# Recognition of a PqqD family protein by a nanobody loop

A phenylalanine stands on a β-strand of the target, a PqqD family protein from a Bdellovibrionales bacterium. Its ring offers a nonpolar surface, the backbone on either side offers hydrogen bonds, and nearby helices complete the site. The binder is a nanobody of 120 residues. All structures and outcomes here are computational predictions, not experimental measurements.

Target sequence: MWKQHKDVVTQENKEGAFLLHMQTGVYFGLDEVGKIIWSQLKNSCNTKDIYEFIASSYNIPIHQAKSDTLEFIQHLQENELIVEEL

Starting nanobody: QVQLQESGGGLVQAGGSLRLSCAASGSVHLISETGWYRQAPGKQRELLASITSGGRKSYADSVKDRFTISRDNAKNTVYLQINSLKPEDTAVYYCNSIVPLTPSIVTIYWGQGTQVTVSS

Predicted starting complex, target first:
Amino acid sequence: MWKQHKDVVTQENKEGAFLLHMQTGVYFGLDEVGKIIWSQLKNSCNTKDIYEFIASSYNIPIHQAKSDTLEFIQHLQENELIVEEL
Amino acid sequence: QVQLQESGGGLVQAGGSLRLSCAASGSVHLISETGWYRQAPGKQRELLASITSGGRKSYADSVKDRFTISRDNAKNTVYLQINSLKPEDTAVYYCNSIVPLTPSIVTIYWGQGTQVTVSS
Repeated sequence: MWKQHKDVVTQENKEGAFLLHMQTGVYFGLDEVGKIIWSQLKNSCNTKDIYEFIASSYNIPIHQAKSDTLEFIQHLQENELIVEEL
Repeated sequence: QVQLQESGGGLVQAGGSLRLSCAASGSVHLISETGWYRQAPGKQRELLASITSGGRKSYADSVKDRFTISRDNAKNTVYLQINSLKPEDTAVYYCNSIVPLTPSIVTIYWGQGTQVTVSS
């Protein structure tokens, strides 16, 4: 289960989102799809629920949604933007 | 990691010109776009111009006749030439650079800013 890091400030707009990690001081930008995945992580969420939602929302094959979502989640984790919850 | 340092600001009389520099270091080959912004006291930060790694330039309408963005790849430096300066151009000028992580995530690096003061 993954959840947004408590020290990440989010500013959403129509085209995406801007993130600031208050502890690292690093800024990030998300596009529209990235914003949608990020919003799923406001509450603790497992990766399968996320990529199933993306596959349904964008009408794409589940294996492609899974691959894209796992890559996105990996980058969020590597940049300390999300934390794992049991 | 990308570090940005602005320079070239200072005090100048109205009608004058300055060339601002945004020198990049670190993982500079990953930069997809660099932009110049300014922020006057009590105002929001304003995008002035940007240049992509492919060389495509964009300008805000308010400055497109007076400002020119350019890049020197050998020096990893993006310039903003600011001409016909007016007192209302007085601000701190910032650069940023965008580094893509995935198609959906970018990292944004900011410089510390350089002061431009235009006297009448």

Numbering runs sequentially along each chain and follows no antibody scheme. The phenylalanine is target Phe28, and the nanobody approaches it with CDR3, its third hypervariable loop. Binder Ser104, Val106 and Ile108 form backbone hydrogen bonds with target Asp31, Gly29 and Tyr27 respectively, much as neighboring strands do in a sheet.

Every substitution is in the binder. Each mutant is built from and compared with the reference, the best design so far, which at first is the starting nanobody.

## The strand and the adjoining helices

S104Y, V106K and I108F together: a predicted impairment of binding. Tyr104 gives up the serine's additional hydrogen bond to target Asp31 but spreads over Val33, Gly34, Ile37 and Asp68. Lys106 still lies against target Gly29, which Phe108 now also reaches, while binder Ile105 loses touch with target Leu76. The backbone pairing survives, and the contacts do not reveal which substitution is costly.

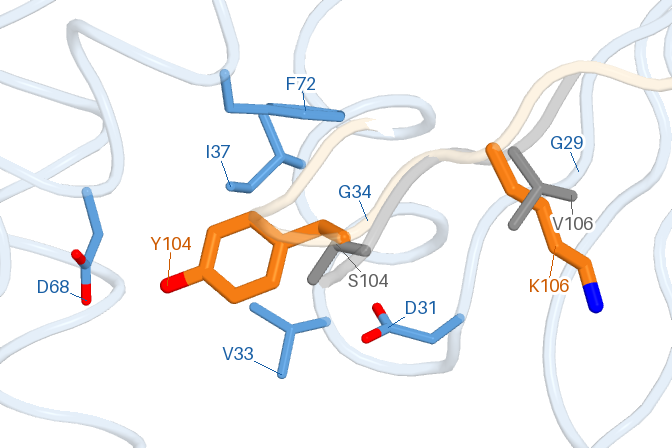
S104Y and V106K near target Gly29, Asp31 and Phe72, with old side chains gray, new ones orange and target residues blue. Dashes in these pictures mark polar contacts in a single prediction; the discussion ignores those that don't recur across predictions.

The S104N, I108F mutant is predicted to associate less readily than the reference. Asn104 preserves the serine's hydrogen bonding to target Asp31, and Phe108 again adds target Gly29 to the isoleucine's contacts. No lost interaction explains the result. I108F is common to both mutants so far, which casts suspicion on the ring without isolating its effect.

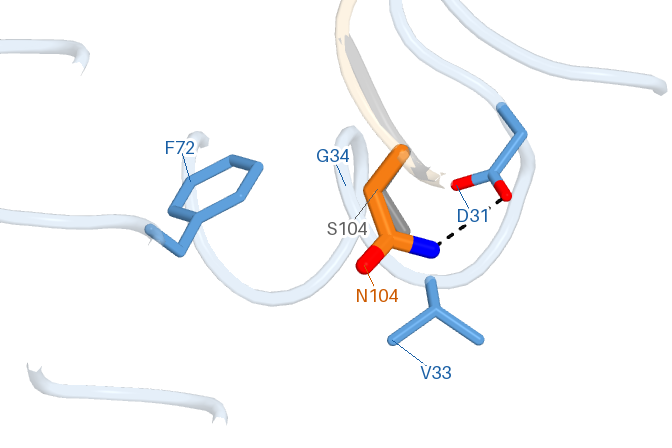
S104N beside target Asp31, Val33, Gly34 and Phe72.

Carrying I108L alone, the binder is expected to be greatly impaired. Ile108 rests against target Phe18, Tyr27 and Phe28, whereas the leucine mutant cannot be placed reliably on the target. The two side chains are isomers, so greasiness and volume seem insufficient. This aromatic patch probably favors the particular shape of isoleucine, whose branch at the β-carbon also suits an extended backbone.

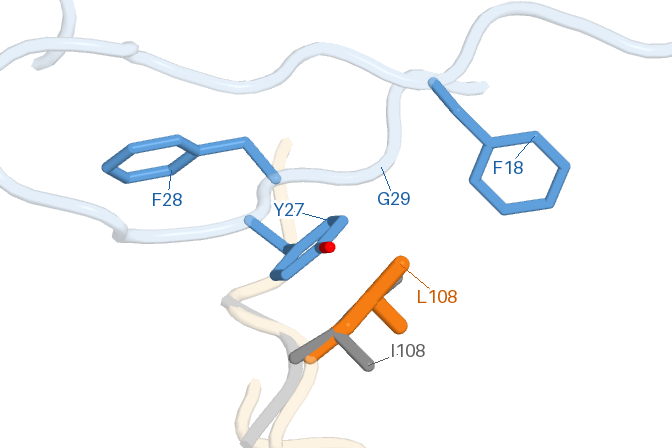
I108L among target Phe18, Tyr27, Phe28 and Gly29.

L101P, S104G and I108T: a large predicted impairment, with no dependable model of the complex. In the reference, Leu101 and Ile108 both touch target Phe28, and Ser104 bonds to target Asp31. Proline restricts the backbone, glycine loosens it, and threonine brings a hydroxyl to the aromatic patch. Any of these could contribute.

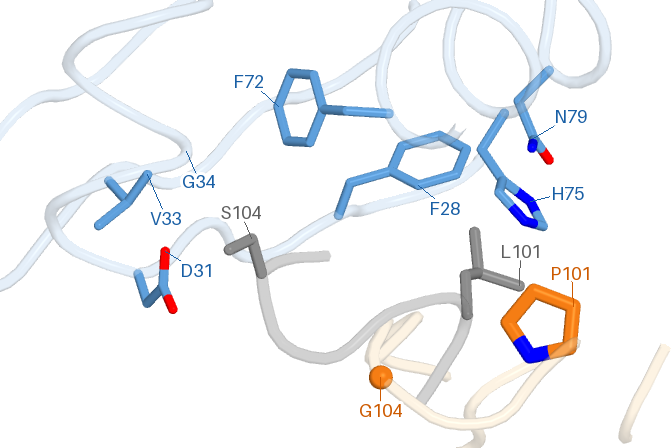
S104G and L101P laid onto the reference pose, near target Phe28, Asp31, Phe72 and His75.

The L101T, T102S, V106G mutant is computed to associate about as readily as the reference, and is not carried forward. Thr101 trades the leucine's contact with target Phe28 for a hydrogen bond to His75. Ser102 keeps target His75 but loses Glu71, and Gly106 retains only the backbone bond to target Gly29. Binder Ile105 leaves target Leu76 for Phe28 and His75, and binder Tyr37 meets target Phe18. Gains and losses plausibly cancel.

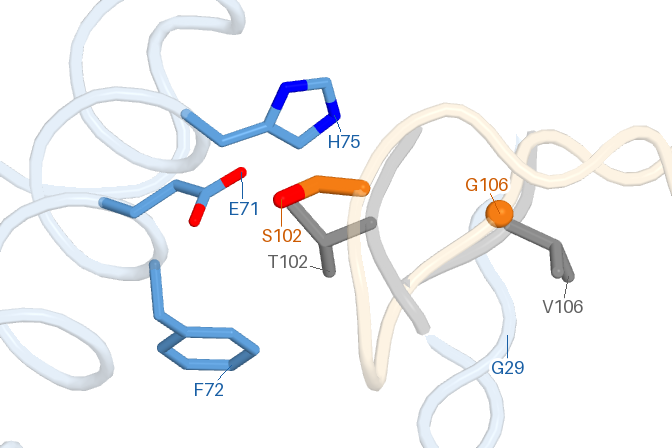
V106G and T102S with target Gly29, Glu71, Phe72 and His75.

## The aromatic patch and its neighbors

With V106T and I108F, the binder is predicted to be severely impaired, and its position on the target becomes uncertain. Threonine resembles valine in shape but puts a polar group where Val106 lay against target Gly29. Phe108 was compatible with a defined complex in earlier mutants, as were lysine and glycine at 106, so the known contacts do not explain the size of this loss.

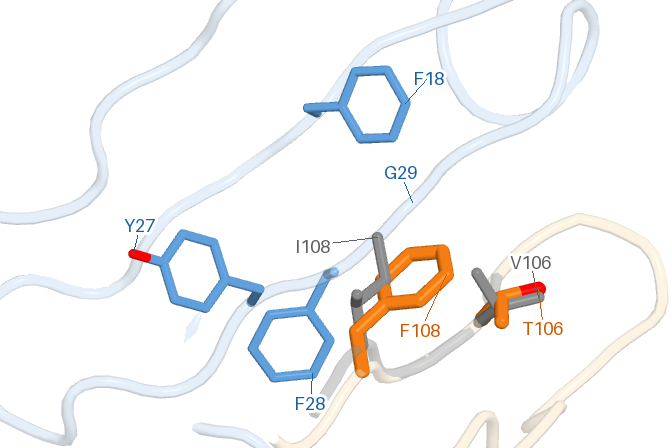
I108F and V106T along target Phe18, Tyr27, Phe28 and Gly29.

S104V, I105T and I108V: a large expected loss of binding, with no trustworthy bound arrangement. Ile105 normally sits among target Leu30, Phe72 and Leu76, nonpolar surroundings likely to suit threonine poorly. Val104 has no hydroxyl to offer target Asp31, and Val108 has less reach into the aromatic patch. The three effects cannot be separated.

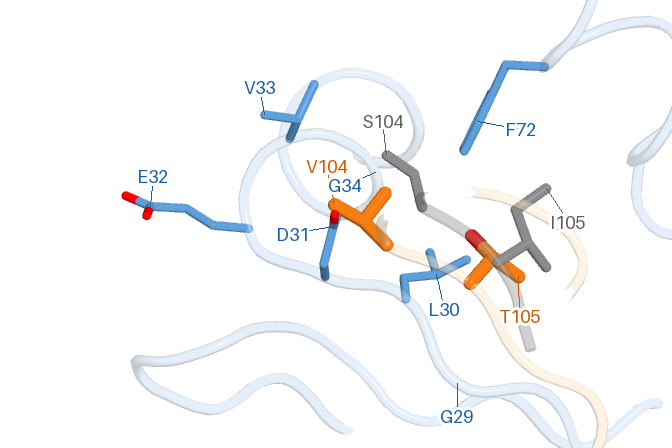
S104V and I105T laid onto the reference pose, near target Leu30, Asp31 and Phe72.

The L101F, P103F, I108V mutant is modelled as associating far less readily than the reference, and its contacts cannot be assigned. Pro103 only grazes target Asp31, though it may help shape the loop. Around target Phe28, the mutant enlarges binder residue 101 and shortens residue 108. Either a changed loop or a poorer fit could be responsible.

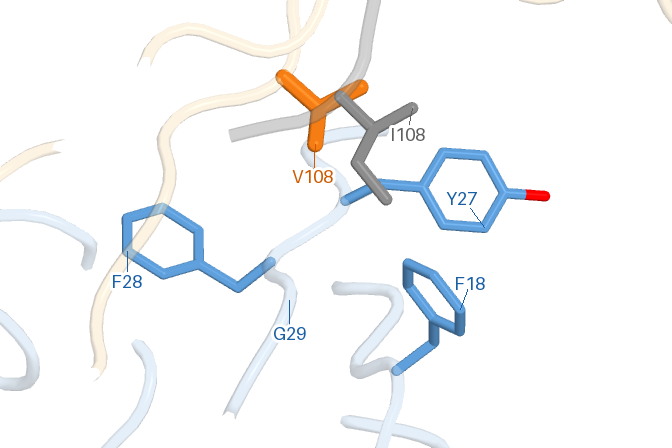
I108V beside target Phe18, Tyr27, Phe28 and Gly29.

Carrying V106H and I108K, the binder is predicted to be much weaker, with no well-defined complex. Histidine puts a polar ring where valine met target Gly29. Lysine brings a charge to target Phe18, Tyr27 and Phe28, where it would probably have to shed water without an acidic partner to compensate.

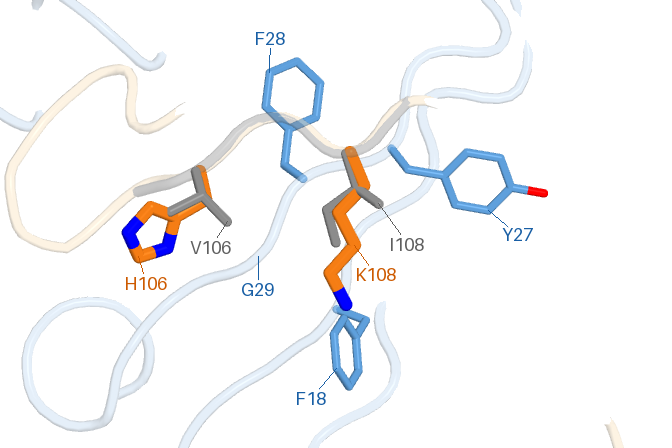
I108K and V106H laid onto the reference pose, near target Phe18, Tyr27, Phe28 and Gly29.

L101A, S104L and I108E: a severe computed impairment, leaving the binding geometry unresolved. Alanine is probably too short to replace Leu101 against target Phe28, and the Leu104 side chain cannot hydrogen-bond to target Asp31. Glutamate at 108 presents a carboxylate to aromatic rings, generally an unfavorable pairing.

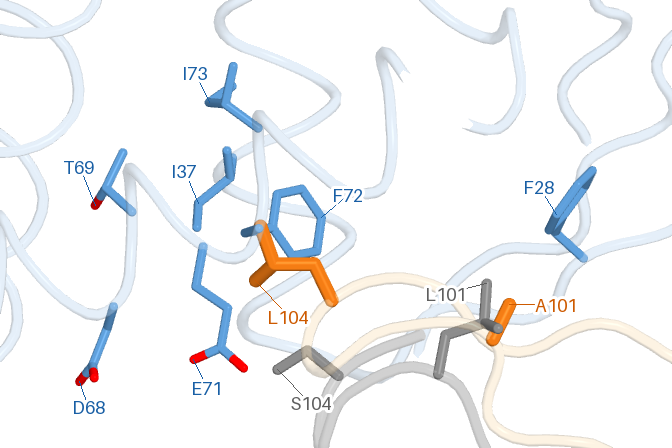
S104L and L101A laid onto the reference pose, near target Phe28, Ile37, Asp68 and Phe72.

The T102Q, I108V mutant is expected to associate far less readily than the reference, and has no reliable placement. Thr102 lay against target Glu71 and His75, where glutamine may fit differently. Valine keeps the β-branch of Ile108 and lacks just one carbon, yet every mutant containing Val108 fares badly. Branching alone may be insufficient, although this valine is never tested by itself.

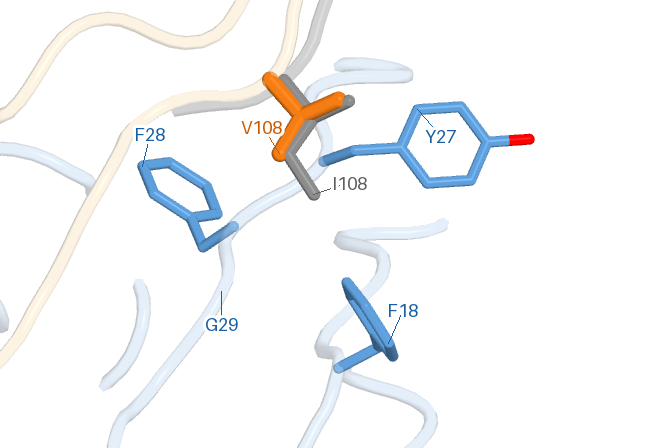
I108V with target Phe18, Tyr27 and Phe28.

With L101K, T107S and I108L, predicted binding is greatly impaired and the complex is again indeterminate. Lysine replaces a nonpolar neighbor of target Phe28, while serine trims a threonine that only brushes target Val26, Tyr27 and Phe28. Because I108L causes a large loss alone, little can be learned about its companions.

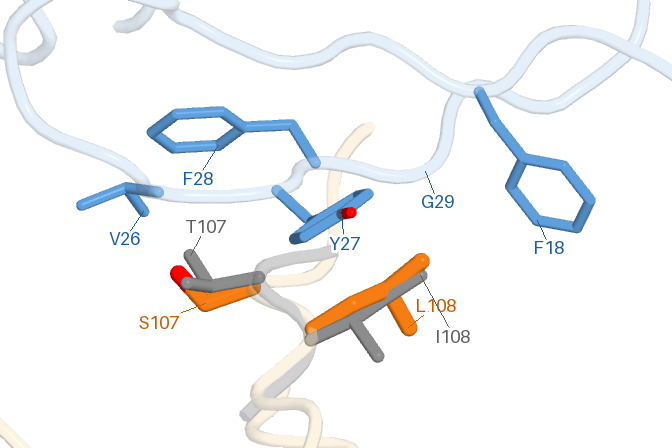
I108L and T107S beside target Phe18, Val26, Tyr27 and Phe28.

## Between target Phe28 and Phe72

S104Y, I105P and V106I: a large predicted impairment, with no credible docking arrangement. These positions span the backbone bonds to target Asp31 and Gly29. Proline between them could distort the pairing, and it removes the side chain that reached target Leu30, Phe72 and Leu76. It is a plausible cause, though not an isolated one.

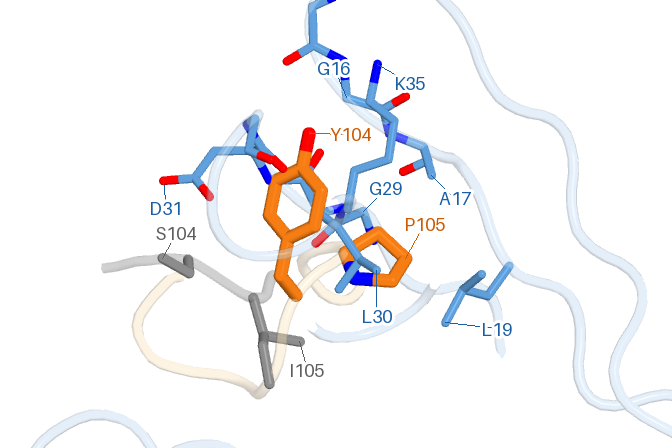
S104Y and I105P laid onto the reference pose, near target Gly29, Leu30, Asp31 and Glu32.

The T102N, S104K mutant is predicted to associate more readily than the reference, and takes its place. Lys104 keeps the backbone bond to target Asp31 and the contact with Phe72. It loses the serine's additional hydrogen bond but lies along target Asp31, Val33, Gly34 and Ile37, suggesting that its long hydrocarbon stem covers surface that serine leaves open.

Asn102 stays against target His75 but leaves Glu71. The backbone of binder Leu101 gains a hydrogen bond to that histidine, and binder Ile105 exchanges target Leu76 for Phe28. The credit belongs to the two substitutions jointly.

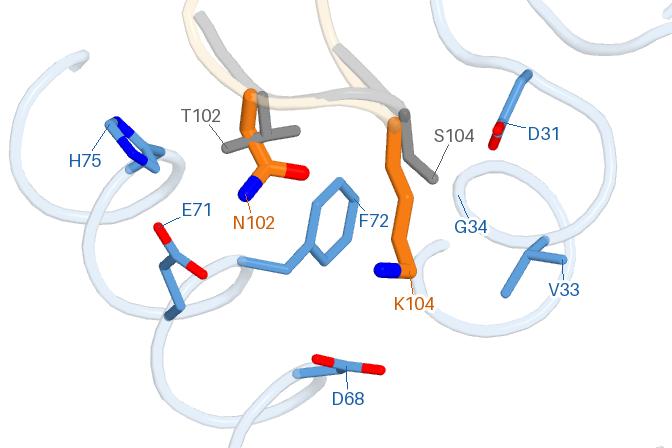
S104K and T102N among target Asp31, Val33, Gly34, Phe72 and His75.

Carrying T107V, the binder is computed to improve on this new reference, and the substitution is kept. Threonine made only glancing contact with target Val26, Tyr27 and Phe28, whereas valine settles against Phe28. The change swaps a hydroxyl for a methyl while preserving the β-branch. Here the effect is isolated, and the likely reason is a better nonpolar match to the ring with little added bulk.

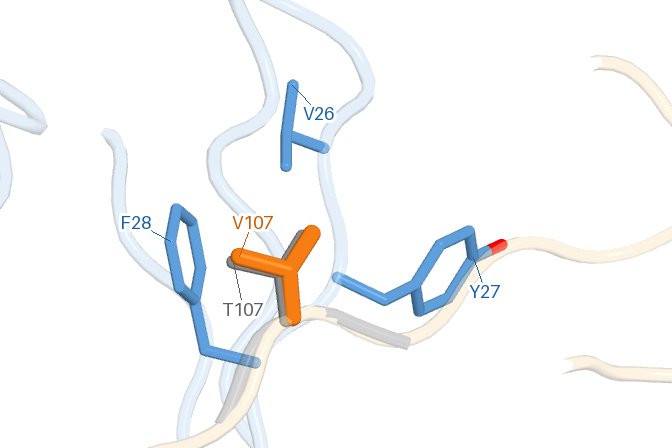
T107V beside target Val26, Tyr27 and Phe28.

L101R and I108H: a large expected impairment, with the bound structure too uncertain to interpret. In the reference, Leu101 touches target Phe28 and His75, and Ile108 still occupies the aromatic patch. Both substitutions put polar groups in place of hydrocarbon around target Phe28, which plausibly weakens the packing there.

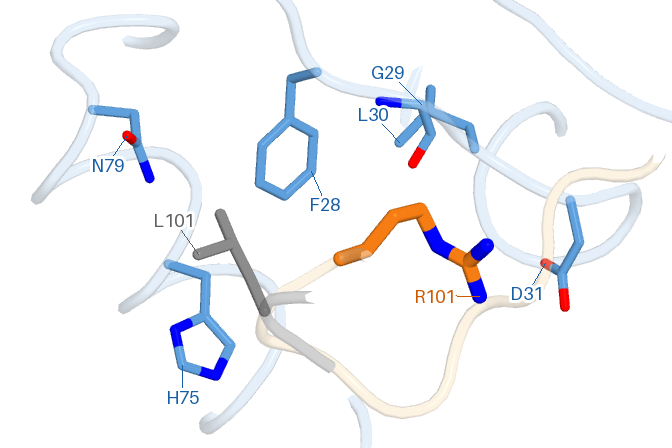
L101R near target Phe28, Leu30, His75 and Asn79.

The I105V, V107Y mutant is predicted to associate far less readily than the reference, and cannot be positioned with assurance. Valine shortens the side chain that bridges target Phe28, Leu30 and Phe72, while tyrosine greatly enlarges the compact Val107 beside target Phe28. A gap at one position, crowding at the other, or both could account for the loss.

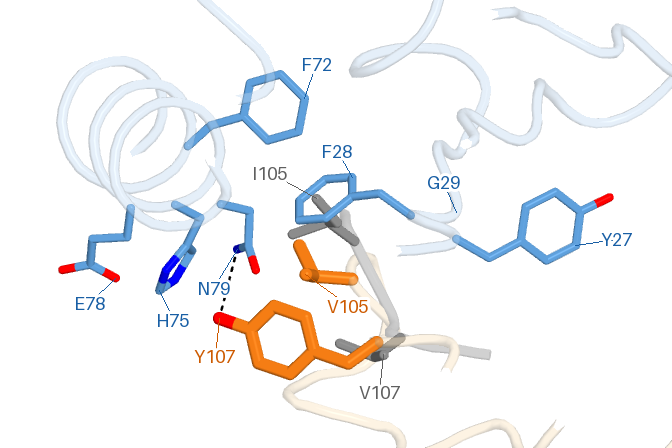
I105V and V107Y with target Tyr27, Phe28, Phe72 and His75.

## The helical face around target Asp68

With N102S, P103N and K104Y, the binder is predicted to be improved, and becomes the reference. Ser102 touches target Glu71 as well as His75. Asn103 forms a hydrogen bond to target Asp68, where proline had scarcely met the target. Tyr104 retains the lysine's contacts and backbone bond, and also reaches Asp68.

An amide donor suits a carboxylate, and a broad ring suits target Val33, Ile37 and Phe72, but no single substitution can claim the gain. Tyr104 made the same contacts in the very first mutant, which was predicted to bind less well, so the accompanying residues appear to matter.

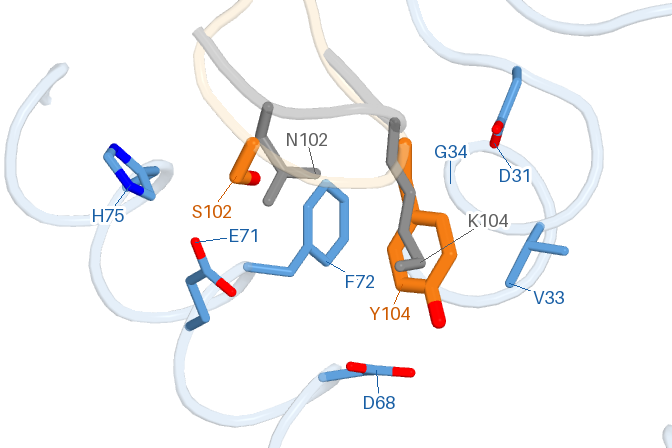
K104Y and N102S among target Asp31, Val33, Asp68, Glu71, Phe72 and His75.

L101G and N103L: a predicted impairment, so the reference stands. Gly101 gives up the leucine's contact with target Phe28 and only skims His75. Leu103 touches target Asp68 but cannot reproduce the asparagine's hydrogen bond. Either loss could matter, and a new contact between binder Ile105 and target His75 apparently does not compensate.

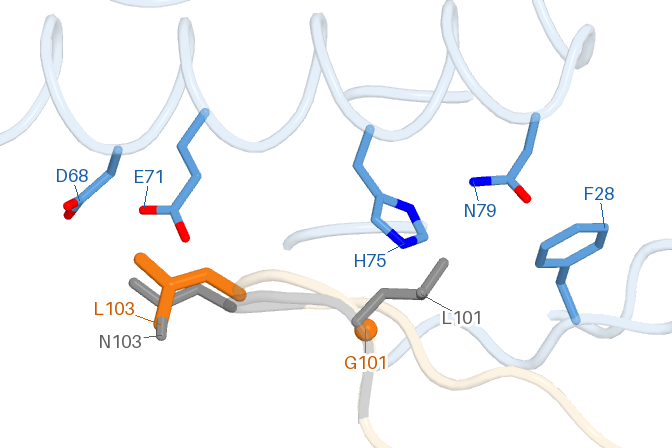
N103L and L101G near target Phe28, Asp68, Glu71 and His75.

## The assembled interface

The best design overall differs from the starting nanobody by T102S, P103N, S104Y and T107V. It is predicted to bind far better than the start, and its interface is modelled with confidence.

Final nanobody: QVQLQESGGGLVQAGGSLRLSCAASGSVHLISETGWYRQAPGKQRELLASITSGGRKSYADSVKDRFTISRDNAKNTVYLQINSLKPEDTAVYYCNSIVPLSNYIVVIYWGQGTQVTVSS

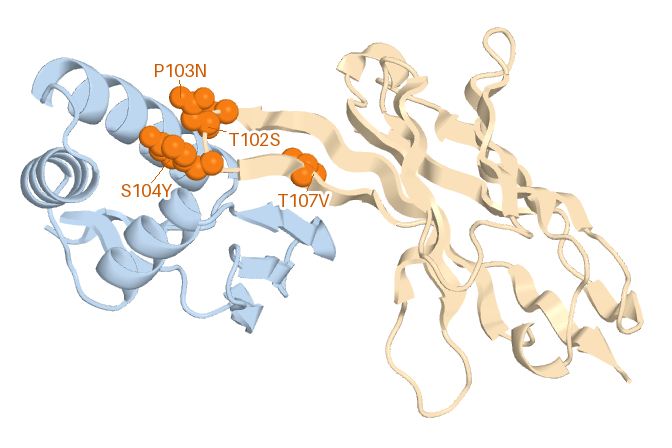
The final complex, with the target pale blue, the binder pale orange and the side chains that differ from the start as orange spheres.

The predictions favor an extended CDR3 whose backbone at 104, 106 and 108 pairs with target Asp31, Gly29 and Tyr27. Around target Phe28 they favor closely fitted aliphatic side chains: isoleucine at 105, valine at 107 and isoleucine at 108, with the binder's framework Trp110 against target Tyr27. Leucine at 101 and valine at 106 complete this surface, although one combination replaces both without evident cost.

Toward the helices, the favored combination is serine at 102 beside target Glu71 and His75, a hydrogen-bonding asparagine at 103 for target Asp68, and tyrosine at 104 to cover the surface from target Val33 to Phe72.

Above all, the predictions argue against replacing binder Ile108, since every mutant that does so fares worse, including the one with leucine alone. Shortening Ile105, making it polar or replacing it with proline also looks unfavorable, as does a bulky ring at 107, though that evidence comes only from combined substitutions.